# Antibody Fv variants against an Sm domain-containing protein

The target is an Sm domain-containing protein from candidate division MSBL1.

Target sequence: MNGRRSQPREFLENCLGDKVKVELKRGGLVRGELKSFDEYLNLKLVDARKTKNGPTDRKFKSLIIRGSNVVFISPSPV

Starting Fv, numbered sequentially along each of its VH and VL chains: VH: QVQLVQSGAEVKKPGSSVKVSCKASGGTSTDYAIHWVRQAPGQGLEWIGRIGIGSGFTNYNQKFKGRATITADKSTSTAYMELSSLRSEDTAVYYCARPPRYSRTQLDYWGQGTLVTVSS VL: QIQLTQSPSSLSASVGDRVTITCSASSSIDNIYWYQQKPGKAPKAWIYYTSNLQSGVPSRFSGSGSGTDYTLTISSLQPEDFATYYCQQKYFGIWTFGGGTKVEIK

Computed backbone of the complex, before any changes:
């Protein structure tokens, strides 16, 4: 069977409630708990920290990351 | 508000199979998971697996892969756990449980438990 | 799969004692979750995210830890705290419980 369909939904479902690391296309990394995602693979993180080009992280109680801005997502820690 | 009601107790012979049901009520979303956890008499909690109700995706404790099958019927809000090739050490209370919608990290809602007894 | 080892497996203590239960993970994890179970009943969610008490949990309970080592502490044991306590973790869709610690009141 030619299953060319990606399984990003299954991967994200396994990450629900986990701390995740998300690399953004527009610079920086975000770490936080994956609370939910939608059919367009937009992500909602809670208790998130965003690191860009500095020694200080930005903190967010809740953060929406557009799926189109995601390079990769991984469970954290590994 | 969320209630999980399980099927009744069962007595089974070694080598047979059992299928336990868990009907969820009081919720409105299919975006949740049902977990199965068992507890043998005098023993600890043992996670069997889970199913995402909306997605159908399953995860299993490696110990039960090949023997446990978890399924769900979204139209009736019912999850099922089938355990095959039963042995006496499978005698346990089998619970279904689920996390609340806002947290997927802890099991807040538990069914009443189903005693499965495996004896010759 | 990550294994959780609880210690001790059982303990007896007097009302008013400080009780500490440990949970050790086979590899580093972000958080631990605790359940209380009384005989004949389903487990109750007790502590989430390592240190946050579920609603209705008395303030004498606390949780702490990081990496591989986590604890549940009861600062002044009460008769209603007689129960078995389980730690739990999850990682990438796989859930693990510790073996449990039975707390008996002398």
């Amino acid at each position: 069977m030619n299953g060319r369909r990606s399984q990003p939904r299954e991967f994200l479902e396994n990450c629900l409630g986990d701390k995740v690391k998300v690399e953004l296309k527009r610079g920086g990394l975000v770490r936080g708990e994956l609370k939910s995602f939608d059919e367009y693979l937009n992500l909602k993180l809670v208790d998130a920290r965003k690191t860009k080009n500095g020694p200080t992280d930005r903190k967010f109680k809740s953060l929406i990351i557009r799926g189109s801005n995601v390079v990769f997502i991984s469970p954290s820690p590994v | 508000q969320v209630q999980l009601v399980q099927s009744g107790a069962e007595v089974k012979k070694p080598g047979s199979s059992v299928k336990v049901s868990c009907k969820a009520s009081g919720g409105t979303s299919t975006d949740y998971a049902i977990h199965w956890v068992r507890q043998a008499p005098g023993q600890g909690l043992e996670w069997i697996g889970r199913i995402g109700i909306g997605s159908g995706f399953t995860n299993y404790n490696q110990k039960f892969k090949g023997r446990a099958t978890i399924t769900a019927d979204k139209s009736t809000s019912t999850a099922y756990m089938e355990l095959s090739s039963l042995r006496s050490e499978d005698t346990a209370v089998y619970y279904c449980a689920r996390p609340p919608r806002y947290s997927r990290t802890q099991l807040d809602y538990w069914g009443q438990g189903t005693l499965v007894t495996v004896s010759s | 799969q990550i294994q959780l080892t609880q210690s001790p497996s059982s303990l007896s203590a007097s009302v008013g004692d400080r009780v500490t239960i440990t949970c050790s993970a086979s590899s580093s994890i972000d958080n631990i979750y605790w359940y209380q179970q009384k005989p004949g009943k389903a487990p109750k969610a007790w502590i989430y995210y390592t240190s946050n008490l579920q609603s209705g949990v008395p303030s004498r309970f606390s949780g702490s830890g990081s990496g591989t080592d986590y604890t549940l502490t009861i600062s002044s044991l009460q008769p209603e705290d007689f129960a078995t306590y389980y730690c739990q973790q999850k990682y990438f869709g796989i859930w693990t419980f510790g073996g449990g610690t039975k707390v008996e009141i002398k």

All structures and outcomes here are computed predictions, and none has been tested by experiment.

## 1. VL Asp30→Lys / VL Phe92→Arg

With VL Asp30→Lys / VL Phe92→Arg, predicted binding is greatly reduced relative to the starting design, which serves as the template. In the template, VL Asp30 lies against target Lys19 and Pro77. VL Phe92 nestles among target Phe11, Asn14, Cys15 and Pro75, while its backbone hydrogen-bonds to target Asp18.

The variant cannot be placed reliably on the target. Lysine may repel Lys19, and arginine may suit the largely nonpolar patch poorly, but their effects cannot be separated.

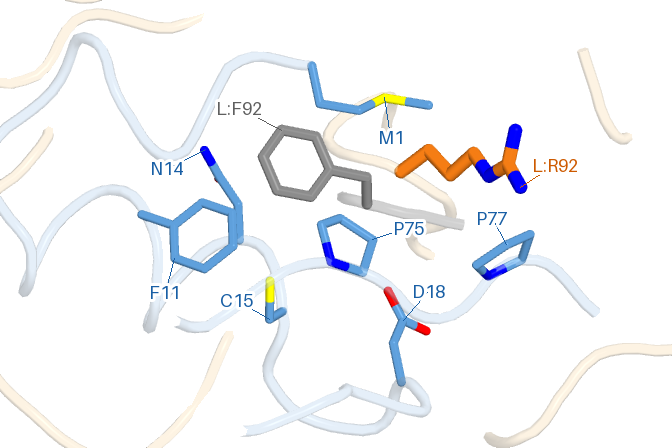
VL Phe92→Arg, with the old side chain gray, the new one orange, and target residues including Phe11, Asn14, Cys15 and Pro75 blue. Throughout, dashed lines are the polar contacts of just the one model drawn; the text follows the consensus of the predictions, so the two can differ.

## 2. VL Phe92→Glu / VL Gly93→Thr

VL Phe92→Glu / VL Gly93→Thr is predicted to weaken binding severely. The template's VL Gly93 forms a backbone-to-backbone hydrogen bond with target Asn14, whereas the variant has no dependable binding mode. Burying a charge in place of the ring could be costly, as could fitting a branched side chain where the backbones meet.

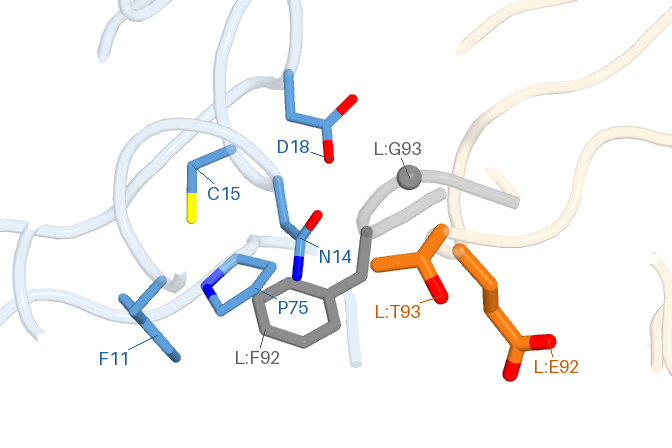
VL Phe92→Glu / VL Gly93→Thr overlaid on the template's pose, with target Phe11, Asn14, Cys15, Asp18 and Pro75.

## 3. VH Arg104→Met / VL Asp30→Trp

VH Arg104→Met / VL Asp30→Trp is predicted to strengthen binding greatly. VH Arg104 rests on target Leu16, but methionine makes no lasting contact. VL Trp30 lies against target Asp18 and Lys19, where aspartate touches Lys19 and Pro77. The Fv also shifts: VH Tyr102 reaches target Glu13 and Leu16, and VH Arg50 loses its salt bridge to Glu13.

The broad indole ring may offer better packing, though neither mutation can be credited alone. This variant becomes the template.

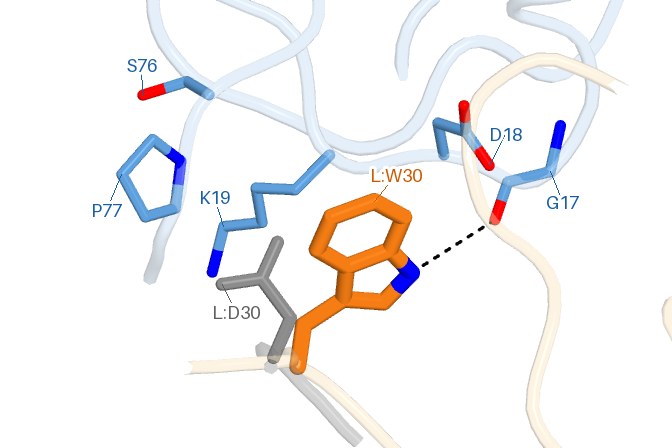
VL Asp30→Trp beside target Gly17, Asp18, Lys19, Ser76 and Pro77.

## 4. VH Ser55→His

VH Ser55→His leaves predicted binding essentially unchanged. Histidine preserves serine's hydrogen bond to target Glu13, adds one to target Arg9, and leans against both residues. The extra contacts bring no evident benefit, and the template keeps serine.

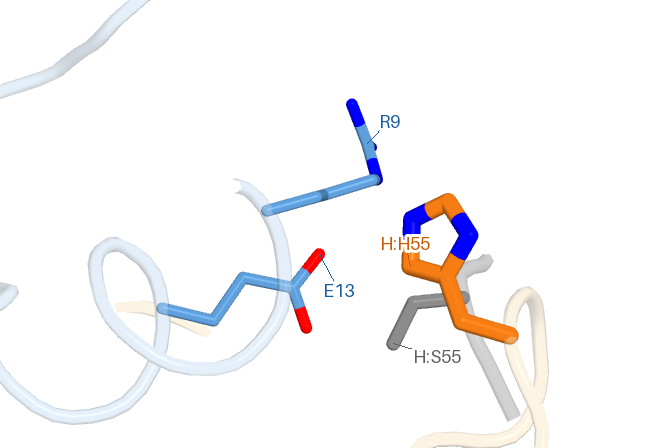
VH Ser55→His with target Arg9 and Glu13.

## 5. VH Ala33→His

With VH Ala33→His, predicted binding is improved. Alanine at this CDR-H1 position makes no consistent contact, whereas histidine touches target Glu13 and hydrogen-bonds to it. VH Arg50 regains its salt bridge to Glu13 as VH Tyr102 lets go of that residue, and VH Ser103 settles against target Lys35.

A longer side chain that can donate a hydrogen bond probably helps satisfy the glutamate's carboxylate. The mutation joins the template.

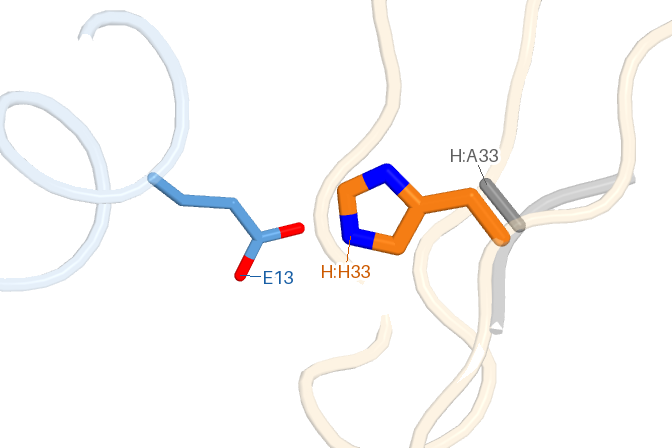
VH Ala33→His with target Glu13.

## 6. VL Trp30→Asp / VL Phe92→Ser

VL Trp30→Asp / VL Phe92→Ser is expected to hurt badly. In the current template, VL Trp30 spans target Asp18, Lys19, Glu33 and Pro77, while VL Phe92 covers the patch around target Phe11. With both rings replaced by small polar groups, no reliable placement emerges. Lost packing is a likely cause, though each mutation's share is unknown.

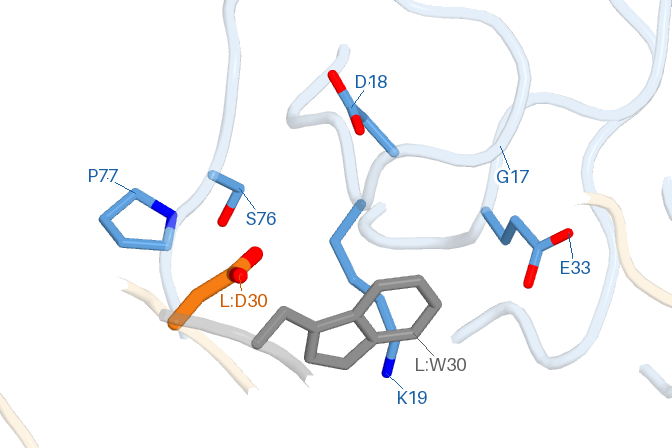
VL Trp30→Asp among target residues including Asp18, Lys19, Glu33 and Pro77.

## 7. VL Gly93→Ala

VL Gly93→Ala is predicted to diminish binding sharply. Alanine still touches target Asn14, but glycine's backbone hydrogen bond is gone. The Fv moves, and VH Arg50 and VH Ser55 switch from target Glu13 to Glu10. Even a methyl group seems too much for this close approach, with consequences that reach the other antibody chain.

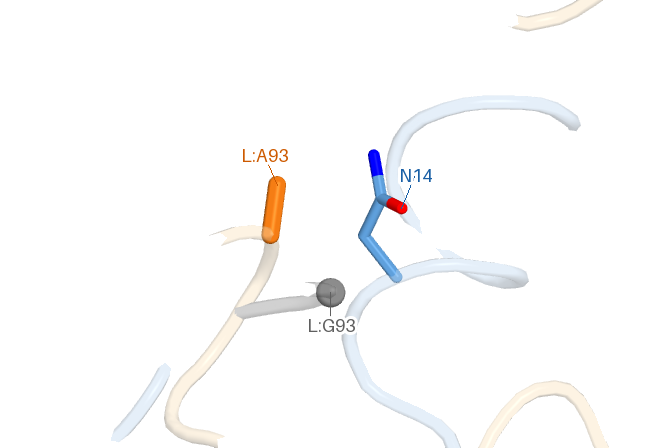
VL Gly93→Ala next to target Asn14.

## 8. VL Tyr91→Asn / VL Phe92→Ser

The variant VL Tyr91→Asn / VL Phe92→Ser is far inferior by the score. In the template, VL Tyr91 sits against target Pro75 and Pro77, adjoining the patch under VL Phe92. Without these neighboring CDR-L3 rings, the Fv has no trustworthy pose, plausibly because asparagine and serine cover so little nonpolar surface.

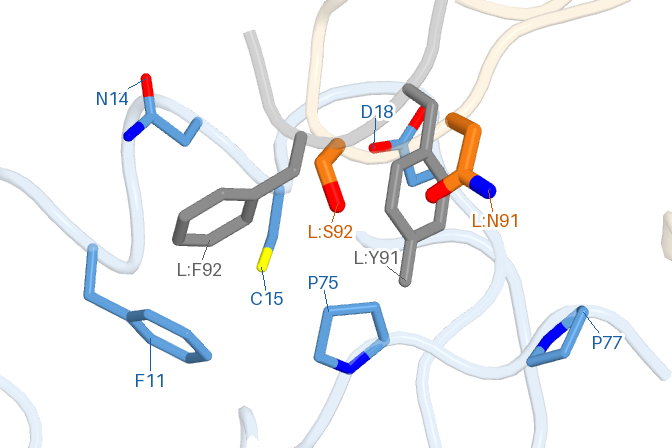
VL Tyr91→Asn / VL Phe92→Ser with target residues including Phe11, Cys15, Pro75 and Pro77.

## 9. VL Tyr91→Asn

For VL Tyr91→Asn alone, predicted binding is greatly reduced. Asparagine leaves both target prolines and only grazes target Asp18, against which VL Lys90 no longer packs. Aromatic rings stack well on proline, so losing that arrangement probably explains the drop, even with VL Phe92 present.

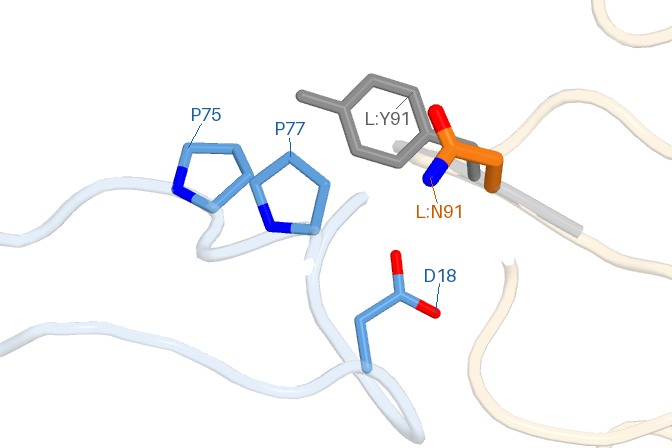
VL Tyr91→Asn with target Asp18, Pro75 and Pro77.

## 10. VH Thr58→Leu / VL Trp30→Leu

Combining VH Thr58→Leu / VL Trp30→Leu is predicted to weaken binding greatly. VH Thr58 only brushes target Glu10, and its replacement has no stable partner. VL Leu30 touches target Pro75 and Pro77, giving up tryptophan's contacts with Asp18, Lys19 and Glu33. The Fv repositions, breaking the salt bridge between VH Arg50 and target Glu13. The VL mutation alters more direct contacts, but either could drive the movement.

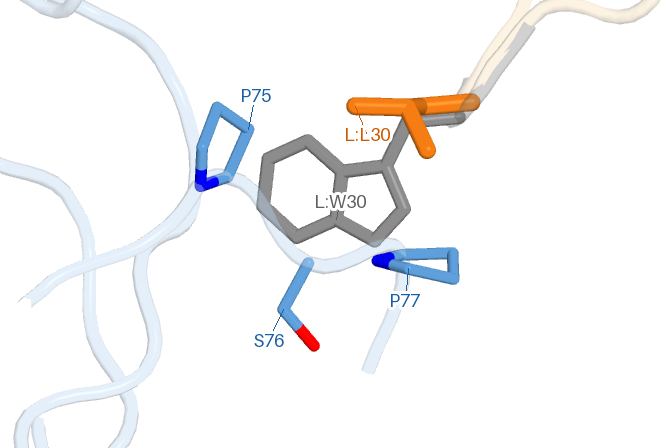
VL Trp30→Leu, with the template overlaid on the new pose, beside target Pro75, Ser76 and Pro77.

## 11. VH Ser55→Lys

VH Ser55→Lys is expected to hurt a great deal. Lysine loses the hydrogen bond to target Glu13 and lies against target Phe37 instead. VH Arg50 also stops packing against Glu13, and VH Tyr102 and VH Ser103 leave target Leu16.

A nearby opposite charge does not guarantee a salt bridge. Serine and histidine both bond to Glu13, whereas lysine may be too long to place its amine there.

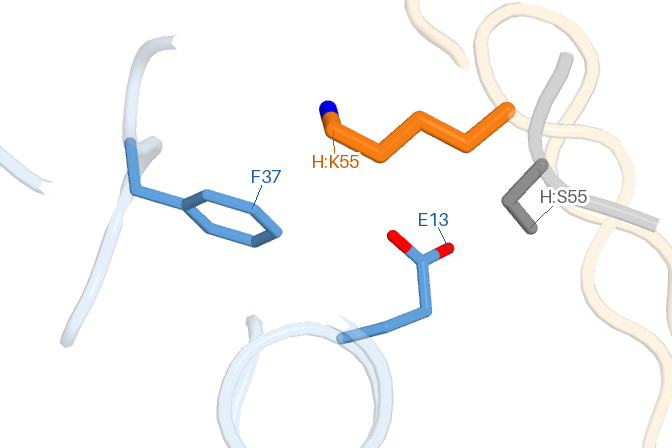
VH Ser55→Lys with target Glu13 and Phe37.

## 12. VH Ser103→Asn / VL Phe92→Ser

With VH Ser103→Asn / VL Phe92→Ser, predicted binding is sharply reduced. VH Ser103 contacts target Leu16 and Lys35 and hydrogen-bonds to the latter's backbone, while asparagine scarcely reaches Lys35. VL Ser92 retains the backbone bond to target Asp18 but none of the ring's packing. Both losses may contribute.

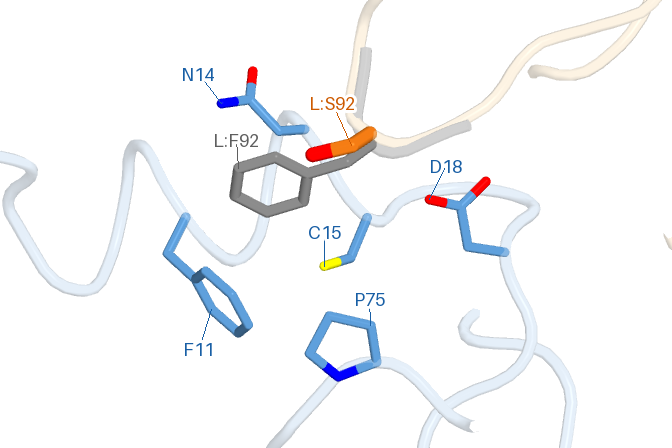
VL Phe92→Ser with target Phe11, Asn14, Cys15, Asp18 and Pro75.

## 13. VH Tyr102→Lys / VL Trp30→Asp

After VH Tyr102→Lys / VL Trp30→Asp, predicted binding is about the same. VH Lys102 rests on target Leu16 as tyrosine does, presumably through its hydrocarbon stem. VL Asp30 keeps only the contact with target Lys19, and VH Arg50 loses its packing against target Glu13.

The contacts do not explain why this costs so little. Lysine may compensate, or tryptophan may contribute less than its footprint suggests. The template is retained.

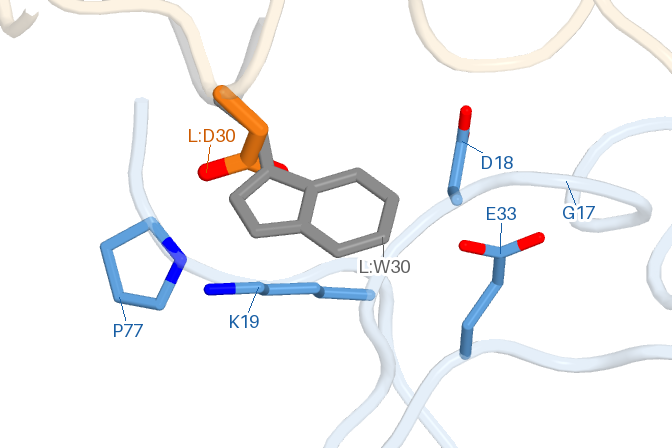
VL Trp30→Asp with target Gly17, Asp18, Lys19, Glu33 and Pro77.

## 14. VL Trp30→Tyr

VL Trp30→Tyr is predicted to diminish binding greatly. Tyrosine stays on target Asp18 and Pro77 but leaves Lys19 and Glu33 for Ser76, whose backbone it hydrogen-bonds. Across the interface, VH His33 and VH Arg50 lose packing against target Glu13, and VH Tyr102 leaves target Leu16.

Since aspartate is tolerated in variant 13, smaller size alone is an unlikely explanation. Tyrosine and leucine both abandon Lys19 for the target's C-terminal segment, which may unsettle the VH contacts.

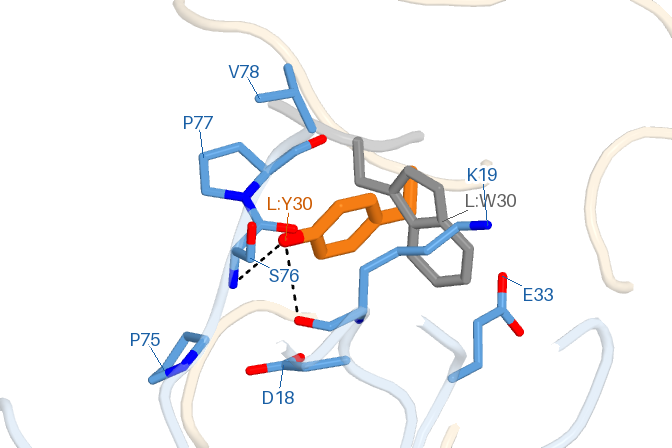
VL Trp30→Tyr among target residues including Asp18, Lys19, Glu33, Ser76 and Pro77.

## 15. VL Gly93→Ser

VL Gly93→Ser is inferior to the template by the score. Like alanine, serine touches target Asn14 but forfeits the backbone hydrogen bond, and CDR-H3 rearranges its contacts around target Leu16 and Lys35. The penalty is milder than alanine's, yet both results suggest little room for a side chain.

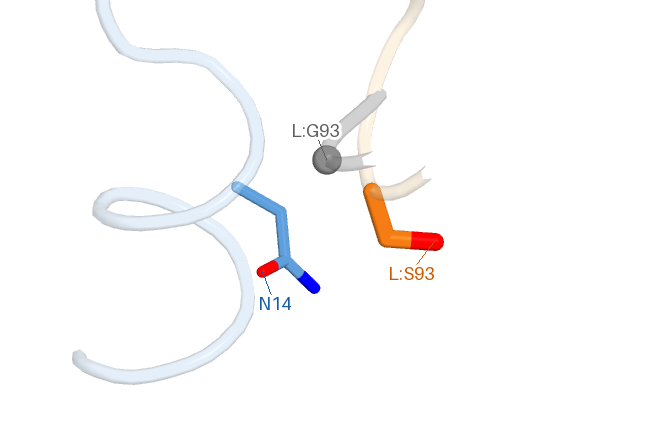
VL Gly93→Ser next to target Asn14.

## 16. VL Phe92→Ser

On its own, VL Phe92→Ser is predicted to weaken binding severely. The ring that covers target Phe11, Asn14, Cys15 and Pro75 is gone, and the Fv cannot be positioned with confidence. This mutation could therefore account for the large drops in variants 6, 8 and 12, although its partners there need not be harmless.

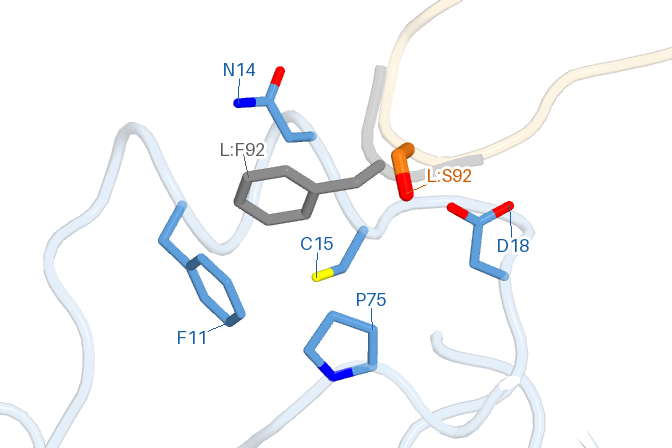
VL Phe92→Ser beside target Phe11, Asn14, Cys15, Asp18 and Pro75.

## 17. VH Phe57→Gln

With VH Phe57→Gln, predicted binding is reduced. Phenylalanine lies along the target helix over Arg9, Glu10 and Glu13. Glutamine keeps the latter two contacts and hydrogen-bonds to target Asn14 and the Glu10 backbone, but loses Arg9. CDR-H3 contacts also rearrange. The new bonds, which must compete with water, apparently do not repay the loss of a flat ring.

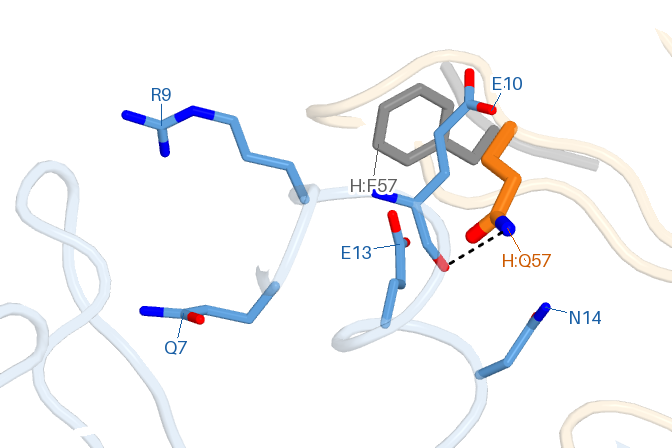
VH Phe57→Gln with target Gln7, Arg9, Glu10, Glu13 and Asn14.

## The best design

Variant 5 is the best overall, carrying VH Ala33→His / VH Arg104→Met / VL Asp30→Trp. Its predicted binding is greatly improved over the starting design, and its interface is modelled with confidence.

Final sequence: VH: QVQLVQSGAEVKKPGSSVKVSCKASGGTSTDYHIHWVRQAPGQGLEWIGRIGIGSGFTNYNQKFKGRATITADKSTSTAYMELSSLRSEDTAVYYCARPPRYSMTQLDYWGQGTLVTVSS VL: QIQLTQSPSSLSASVGDRVTITCSASSSIWNIYWYQQKPGKAPKAWIYYTSNLQSGVPSRFSGSGSGTDYTLTISSLQPEDFATYYCQQKYFGIWTFGGGTKVEIK

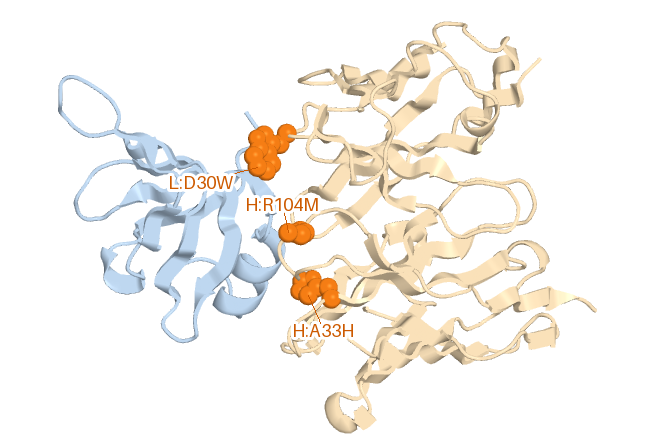
The whole final complex, with the target pale blue, the Fv pale orange, and side chains that differ from the start as orange spheres.

## What this target wants from a binder

The predictions most clearly favor an aromatic pair followed by glycine in CDR-L3. VL Tyr91 covers target Pro75 and Pro77, VL Phe92 fills the patch around target Phe11 and Cys15, and VL Gly93 bonds to the target's Asn14 backbone. Beside them, VL Lys90 forms a salt bridge with target Asp18 and VL Tyr49 hydrogen-bonds to target Glu33, though neither is varied here.

Around target Glu13, the models favor well-placed hydrogen-bond donors: histidine at VH 33 and serine or histidine at VH 55, alongside the salt bridge from VH Arg50. An aromatic ring at VH 57 suits the same helix.

At VL 30, the favored designs keep contact with target Lys19, through tryptophan or through aspartate paired with VH Lys102. They also carry VH Met104, whose separate contribution is unknown.

The predictions argue against small polar or charged replacements for the CDR-L3 rings, a side chain at VL 93, lysine at VH 55, glutamine at VH 57, and tyrosine or possibly leucine at VL 30. They favor a new hydrogen bond only when the main packing and the network around target Glu13 survive it.